# Tuning a minibinder against a Bacteroidota DinB family protein

Target, a DinB family protein from Bacteroidota (possibly one domain of it): MNSKIDIHTEKIIESYDVHTSLFSKIIEGIIERDLHHFIPGSNQIPWLIGSQVQLRYEAASWMGINKKQKAEALFRNNKEVQHDITYPSVTSFNEDWKRISPILRNAILELDDEDLFTYSEKEPGKRGTFYDLLSHIIQRETNCIAMITLWRGILT

Starting design, a 64-residue minibinder: SEEVQRRADEFAREAVRRADRDGSGIVKSKDAVDELYRVVRERGGSEAELRAGYQKVALILFFQ

Predicted starting complex, target first:
Amino acid sequence: MNSKIDIHTEKIIESYDVHTSLFSKIIEGIIERDLHHFIPGSNQIPWLIGSQVQLRYEAASWMGINKKQKAEALFRNNKEVQHDITYPSVTSFNEDWKRISPILRNAILELDDEDLFTYSEKEPGKRGTFYDLLSHIIQRETNCIAMITLWRGILT
Amino acid sequence: SEEVQRRADEFAREAVRRADRDGSGIVKSKDAVDELYRVVRERGGSEAELRAGYQKVALILFFQ
Repeated sequence: MNSKIDIHTEKIIESYDVHTSLFSKIIEGIIERDLHHFIPGSNQIPWLIGSQVQLRYEAASWMGINKKQKAEALFRNNKEVQHDITYPSVTSFNEDWKRISPILRNAILELDDEDLFTYSEKEPGKRGTFYDLLSHIIQRETNCIAMITLWRGILT
Repeated sequence: SEEVQRRADEFAREAVRRADRDGSGIVKSKDAVDELYRVVRERGGSEAELRAGYQKVALILFFQ
């Protein structure tokens, strides 16, 4: 363990690593054909999956890592679910998830205390630290994994 | 809003309680969701409260 890593960063990385593995396992268990029958006429599940991939790519982008998921155009600007289009396959999302996850992990571990805990104001009245952003992303991943787990349970 | 989240939590907890038919503490996803729809309908819940309730049911079952 790097002795210069903040305790809060260590907690983020613990959850991050659990989610990296669990997210892949959860979505690999979805039968591709059933993805579009889960809720008749609904793209909620592929949208939830792609949204988590998008969040990790966006976090990396904030750190100067200029990479995008294949379906970036479907998720950028906090885009809502679109039921009249075909989202990429689970396999495609999982490929992008596996690509970005080690890259973002390494970037997080290289942050110093100033990078992590300096307040910034991206929009008027919306201040936060990068630690707050990462904590939010982890919470969103928990919510997504739980929701997909619920929906998979309904199918079986 | 805080009221939407509060009511959603109330609905989700009641739904999971009802769905635990045998008192085992093991609740099937479909049963919990079915009860959530019933609780929301009975208590005049909004679509926002139903949507938030879904997420809370998911979290309750995930951590059971």

The site is a largely helical surface, running from target Thr142 to Ile154, with a nearby loop from Ile39 to Asn43. Helix 3 of the binder makes most of the starting contacts. Its Ala58 sits against target Ala146, Met147 and Leu150, flanked by Tyr54, Gln55, Val57 and Leu59, while Phe62 and Phe63 follow a turn later. From helix 2, binder Ser29 and Val33 cover the end of the site around target Ile154.

All structures here are computed, and every outcome comes from scoring a predicted interface rather than from measurement. Each step is made on the reference, meaning the best design so far, and is compared with it.

## Step 1: Q55N

Q55N, in helix 3, is far inferior by the score. Binder Gln55 packs against target Asn143 and hydrogen-bonds to its backbone, whereas the variant cannot be placed on the target with confidence. Asparagine keeps the amide but is one methylene shorter, so it may simply fail to reach. Gln55 stays.

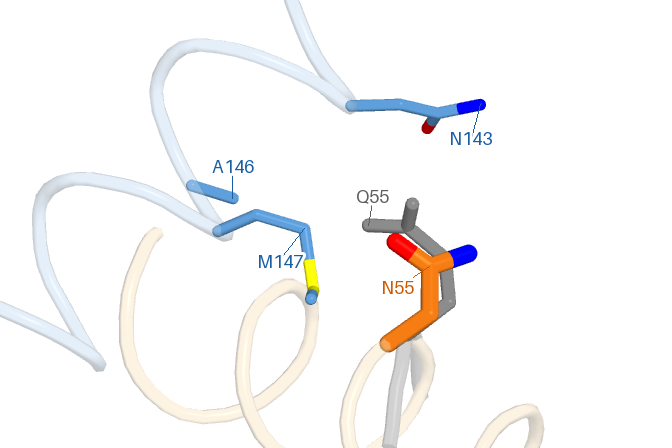
Q55N beside target Asn143, Ala146 and Met147, with the old side chain in gray, the new one in orange and target residues in blue. Here and below, any dashes link polar atoms that lie close in one sampled model; the description keeps to bonds found in a majority of the models.

## Step 2: L61A

With L61A, predicted binding is sharply reduced. Binder Leu61 only grazes target Leu150, yet the alanine variant has no reliable docked arrangement. So light a contact hardly explains the loss. The leucine, which is retained, may help hold the binder's own helices together.

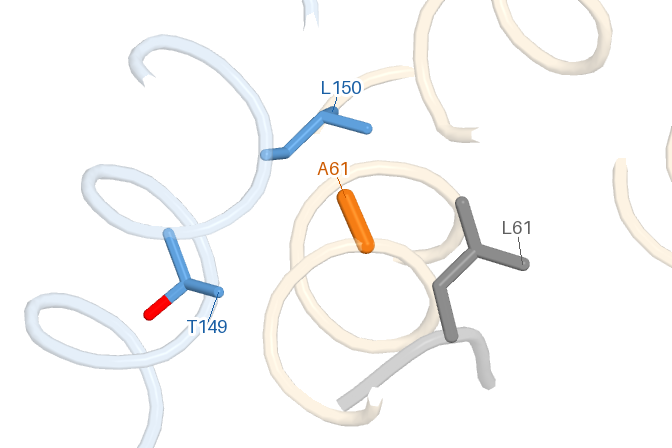
L61A laid onto the earlier design's pose, near target Thr149 and Leu150.

## Step 3: F62L

F62L is predicted to be harmful. Binder Phe62 lies against target Ile145, Ala146 and Thr149. Leucine meets the same residues, and binder Tyr54 even gains a contact with target Leu150, so the list of partners does not account for the result. Perhaps a broad, flat ring covers this patch better than a smaller branched chain. The reference is unchanged.

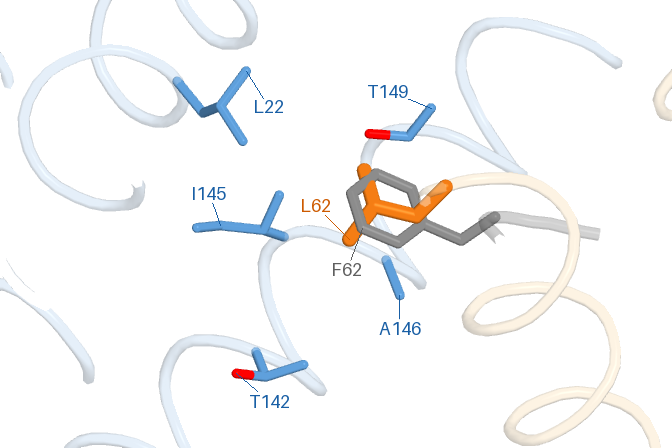
F62L among target Leu22, Thr142, Ile145, Ala146 and Thr149.

## Step 4: L61Q

L61Q is inferior by the score, though less severely than the alanine. Glutamine brushes target Leu150 just as binder Leu61 does, so again the contacts say little. Both results would fit a position that needs nonpolar bulk: glutamine supplies bulk but is polar, while alanine supplies very little. Leu61 remains.

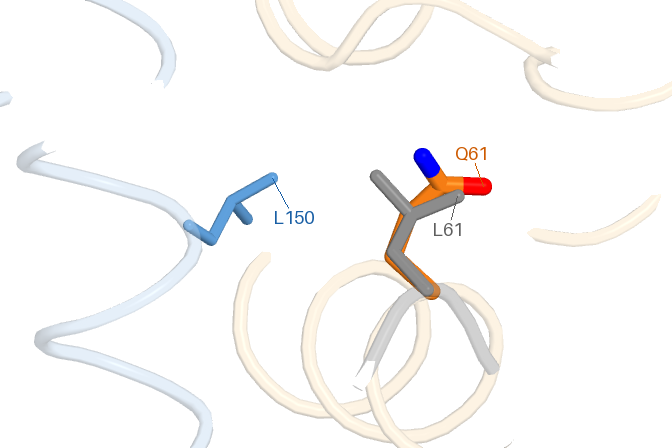
L61Q next to target Leu150.

## Step 5: Q55K

Predicted binding falls steeply with Q55K. The model no longer settles on a complex, so there is nothing to compare with the hydrogen bond from binder Gln55 to the backbone of target Asn143. Lysine is long enough, but it replaces a neutral amide with a positive charge. Together with Q55N, this suggests that both reach and the amide matter, and glutamine is kept.

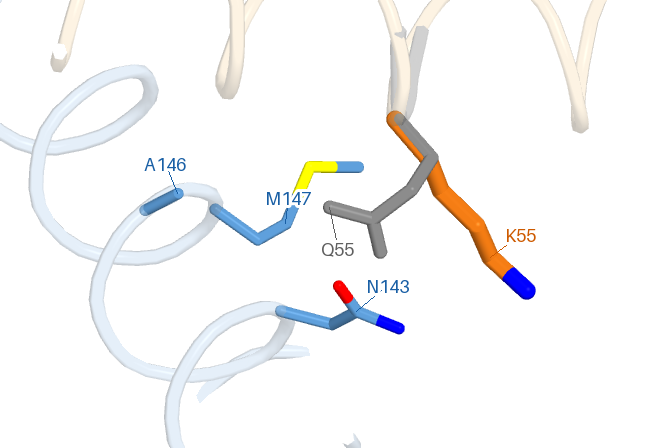
Q55K superimposed on the earlier design's pose, with target Asn143, Ala146 and Met147.

## Step 6: S29M

S29M, in helix 2, is predicted to be very harmful. Binder Ser29 rests against target Gly153 and Ile154, and with methionine the placement of the binder becomes uncertain. Glycine has no side chain and lets a partner come very close, which probably leaves too little room for a long residue here. The substitution is dropped.

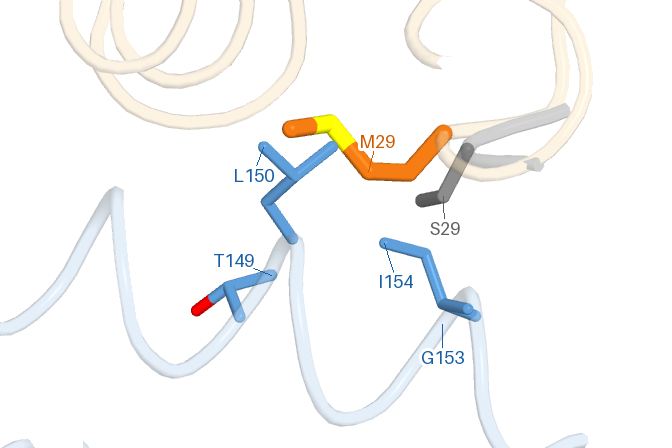
S29M overlaid on the earlier design's pose, beside target Thr149, Leu150, Gly153 and Ile154.

## Step 7: Y54Q

Y54Q, in helix 3, is superior by the score and becomes the reference. Binder Tyr54 packs against target Met147, while glutamine makes only glancing contact with Met147 and Leu150. No added packing or hydrogen bond explains the gain. One reading is that the bulky, rigid ring fits awkwardly, and a slimmer side chain lets the binder seat more comfortably.

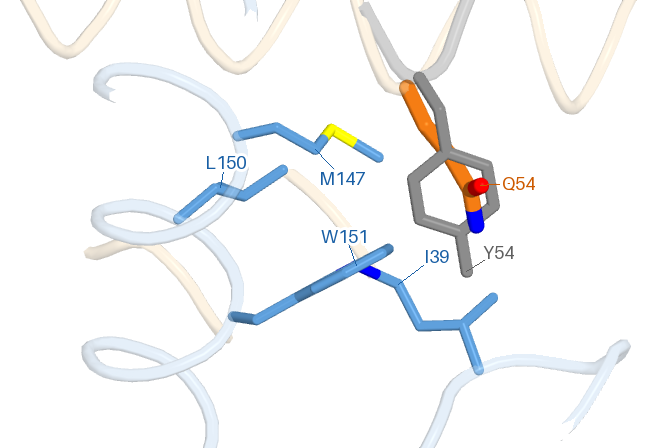
Y54Q with target Ile39, Met147, Leu150 and Trp151.

## Step 8: R13N and Q54M

R13N and Q54M together improve predicted binding, and both are carried forward. Binder position 13, in helix 1, has no consistent contact with the target as either arginine or asparagine. At position 54, the light touch of glutamine gives way to methionine packed against target Met147, Leu150 and the loop residue Gly41. A flexible nonpolar chain suits those neighbours and is the likelier source of the gain, but the paired substitutions cannot be credited separately.

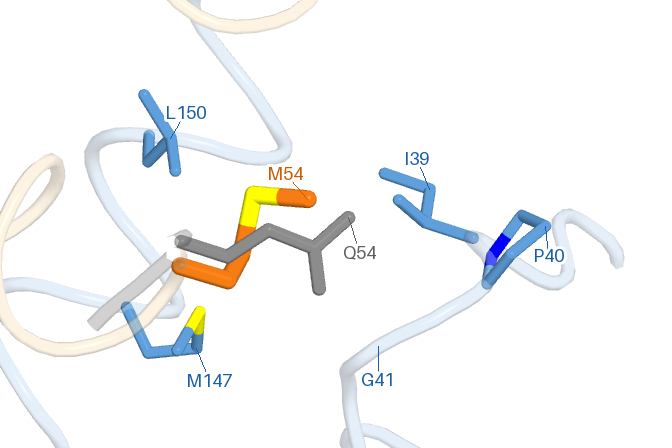
Q54M among target Ile39, Pro40, Gly41, Met147 and Leu150.

## Step 9: Y37F

By the score, Y37F is greatly inferior. In the current reference, Tyr37 on binder helix 2 packs against target Pro40 and hydrogen-bonds to its backbone. The phenylalanine variant yields no trustworthy complex. Since it lacks only the hydroxyl, that hydrogen bond probably helps fix the binder against the loop. Tyr37 is kept.

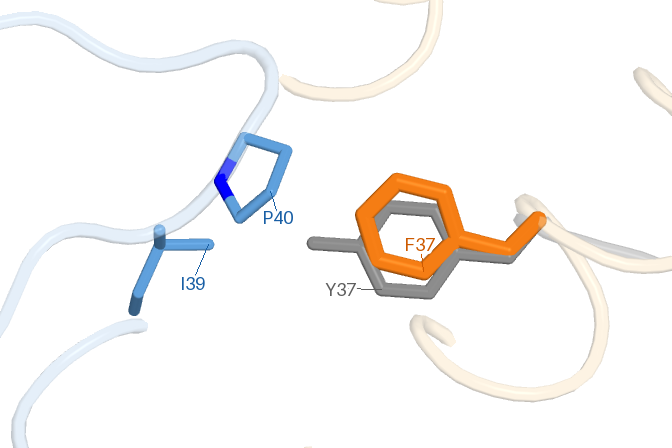
Y37F placed on the earlier design's pose, by target Ile39 and Pro40.

## Step 10: A58G and F63I

The pair A58G and F63I is predicted to be strongly harmful. Binder Ala58 nestles against target Ala146, Met147 and Leu150, and binder Phe63 leans on Thr142. With both replaced, the docking is unresolved. Glycine removes a central methyl group and tends to loosen a helix, while isoleucine trades a ring for a shorter, β-branched chain. Either or both could be responsible, and neither is adopted.

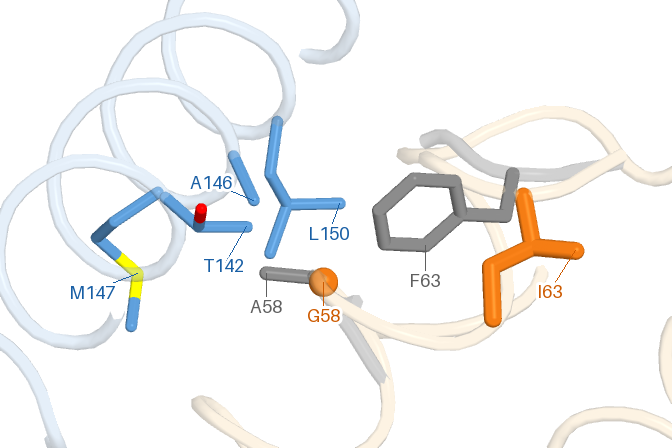
A58G and F63I laid onto the earlier design's pose, with target Thr142, Ala146, Met147 and Leu150.

## Step 11: L59F

L59F greatly reduces predicted binding. In this reference, Leu59 on binder helix 3 contacts target Thr142 and Ala146, but the variant finds no dependable position. Phenylalanine is also hydrophobic, so shape is the likely problem: its ring may not fit where the helices approach each other. Leucine stays.

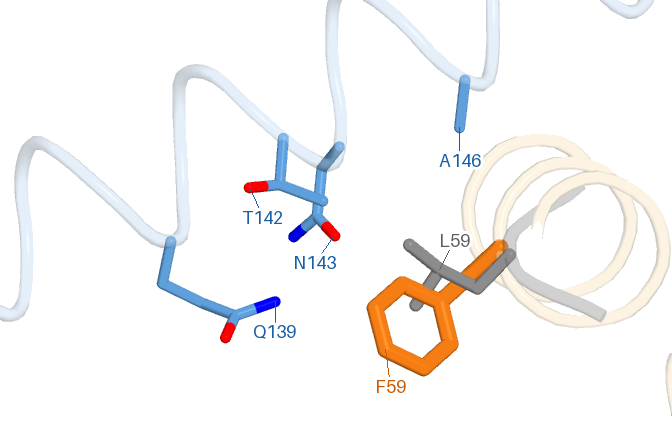
L59F near target Gln139, Thr142, Asn143 and Ala146.

## Step 12: Y37P

Y37P comes out far inferior by the score. No convincing complex is predicted, and proline has neither the ring nor the hydroxyl with which binder Tyr37 engages target Pro40. It may also distort helix 2. Both replacements at this position lack the hydroxyl, consistent with a role for the hydrogen bond, and the tyrosine remains.

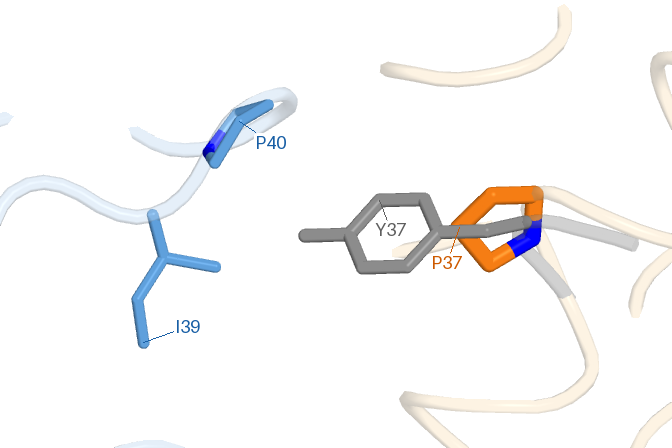
Y37P superimposed on the earlier design's pose, beside target Ile39 and Pro40.

## Step 13: M54L

M54L is predicted to be helpful and gives the new reference. Binder Leu54 keeps the methionine's contacts with target Gly41, Met147 and Leu150, and adds Ile39 and Ser42. Its branched end appears to fill the space between the target's loop and helix more completely. Across tyrosine, glutamine, methionine and leucine, the trend suggests that avoiding the large ring helps, and that compact nonpolar packing helps further.

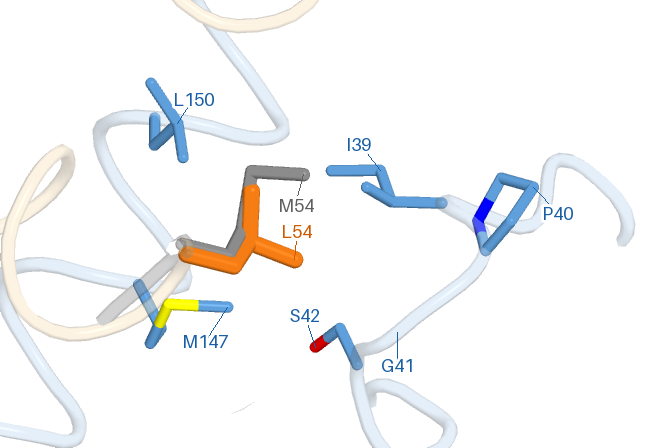
M54L among target Ile39, Pro40, Gly41, Ser42, Met147 and Leu150.

## Step 14: R51N and A58M

Combining R51N with A58M leaves predicted binding much reduced. Binder Arg51, in helix 3, lies against target Gly41 and hydrogen-bonds to Asn43, while binder Ala58 faces Ala146, Met147 and Leu150. The variant's binding mode is left in doubt. Asparagine may be too short to reach the loop, and methionine may crowd a space that a methyl already fills. Their effects cannot be separated, and both are discarded.

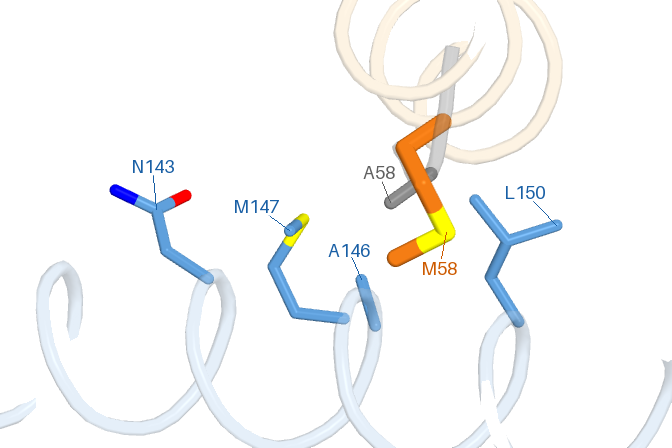
A58M with target Asn143, Ala146, Met147 and Leu150.

## Step 15: L59F

L59F, now made on the Leu54 reference, is again predicted to be very harmful. Here binder Leu59 packs against target Ala146 alone, and the phenylalanine variant once more cannot be docked with confidence. The same result in two closely related backgrounds supports a local limit on size or shape. The reference keeps Leu59.

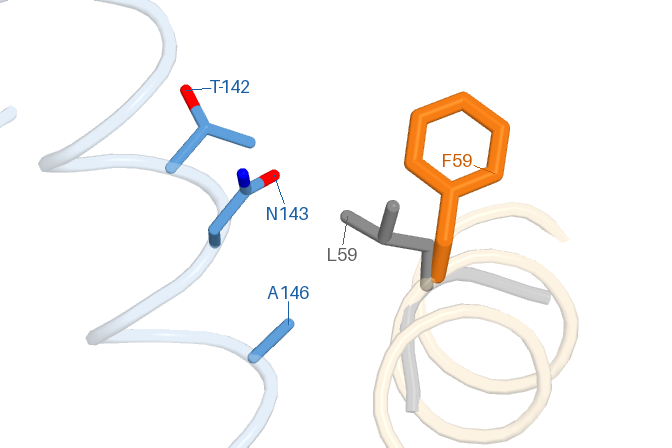
L59F overlaid on the earlier design's pose, near target Thr142, Asn143 and Ala146.

## Step 16: F62M

The score rates F62M as inferior. Methionine preserves the contacts of binder Phe62 with target Ile145 and Ala146 but loses Thr149. That loss cannot be the whole story at this position, because leucine keeps Thr149 and is also inferior. What both lack is the broad aromatic face, which probably matters more than hydrophobicity alone. Phe62 is retained.

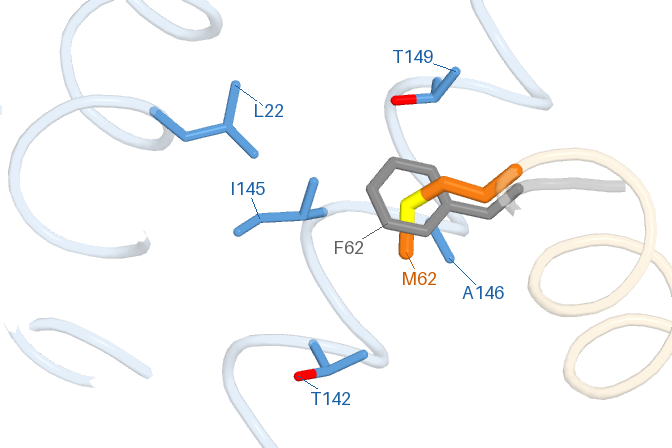
F62M among target Leu22, Thr142, Ile145, Ala146 and Thr149.

## Step 17: V57W

V57W brings a large reduction in predicted binding. Val57, on binder helix 3, only skims target Leu150 in this reference, and the tryptophan variant has no well-defined place on the target. A light contact need not mean spare room: the indole may collide with the target or disturb the binder's own packing. Valine stays.

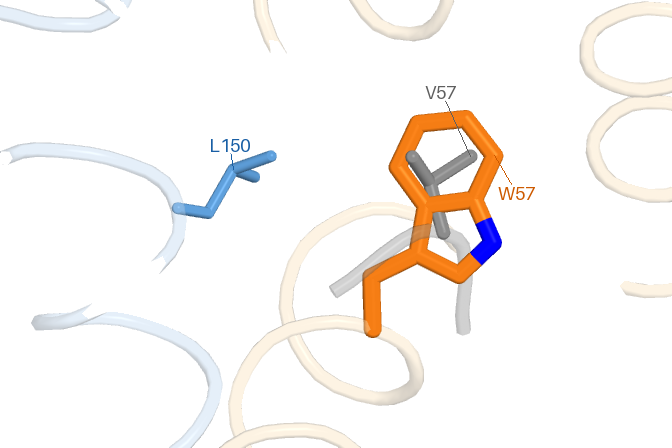
V57W laid onto the earlier design's pose, next to target Leu150.

## The final design

The best design overall is the one from step 13: SEEVQRRADEFANEAVRRADRDGSGIVKSKDAVDELYRVVRERGGSEAELRAGLQKVALILFFQ

It differs from the start by R13N and Y54L. It is far superior to the start by the score, and its interface is predicted with confidence. Binder Tyr37, Leu50, Arg51 and Leu54 now engage the target loop, extending an interface that began on the helical surface. Asn13 is carried along without any demonstrated benefit of its own.

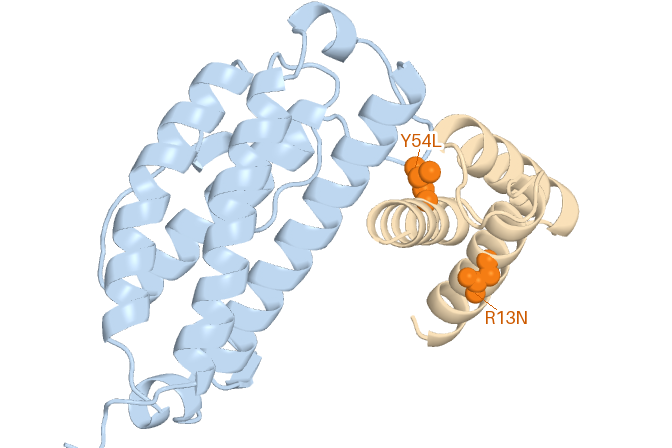
The whole final complex, with the target in pale blue, the binder in pale orange and the side chains that differ from the start as orange spheres.

## What this target wants from a binder

The predictions favor a binder that spans the target's helical surface and the Ile39–Asn43 loop. Binder position 54 links the two and does best with a medium-sized nonpolar side chain, leucine being the best of those tried and tyrosine the poorest.

They also favor precise polar contacts with the target's backbone: glutamine at binder position 55 for Asn143, and tyrosine at 37 for Pro40. Even close relatives fare badly. Binder Arg51 adds a hydrogen bond to target Asn43, though its importance is not tested alone.

On the helical surface, the favored residues are phenylalanine at binder position 62, over target Ile145, Ala146 and Thr149, leucine at 59 and a small residue such as serine at 29. Binder Ala58, Phe63 and Val33 complete the packing, but the first two are changed only in pairs and the last is untested.

The predictions argue against added bulk at binder positions 29, 57 and 59, against replacing the ring at 62 with leucine or methionine, and against shrinking Leu61 or making it polar. Positions 57 and 61 show that a residue can make very little contact with the target and still be costly to change.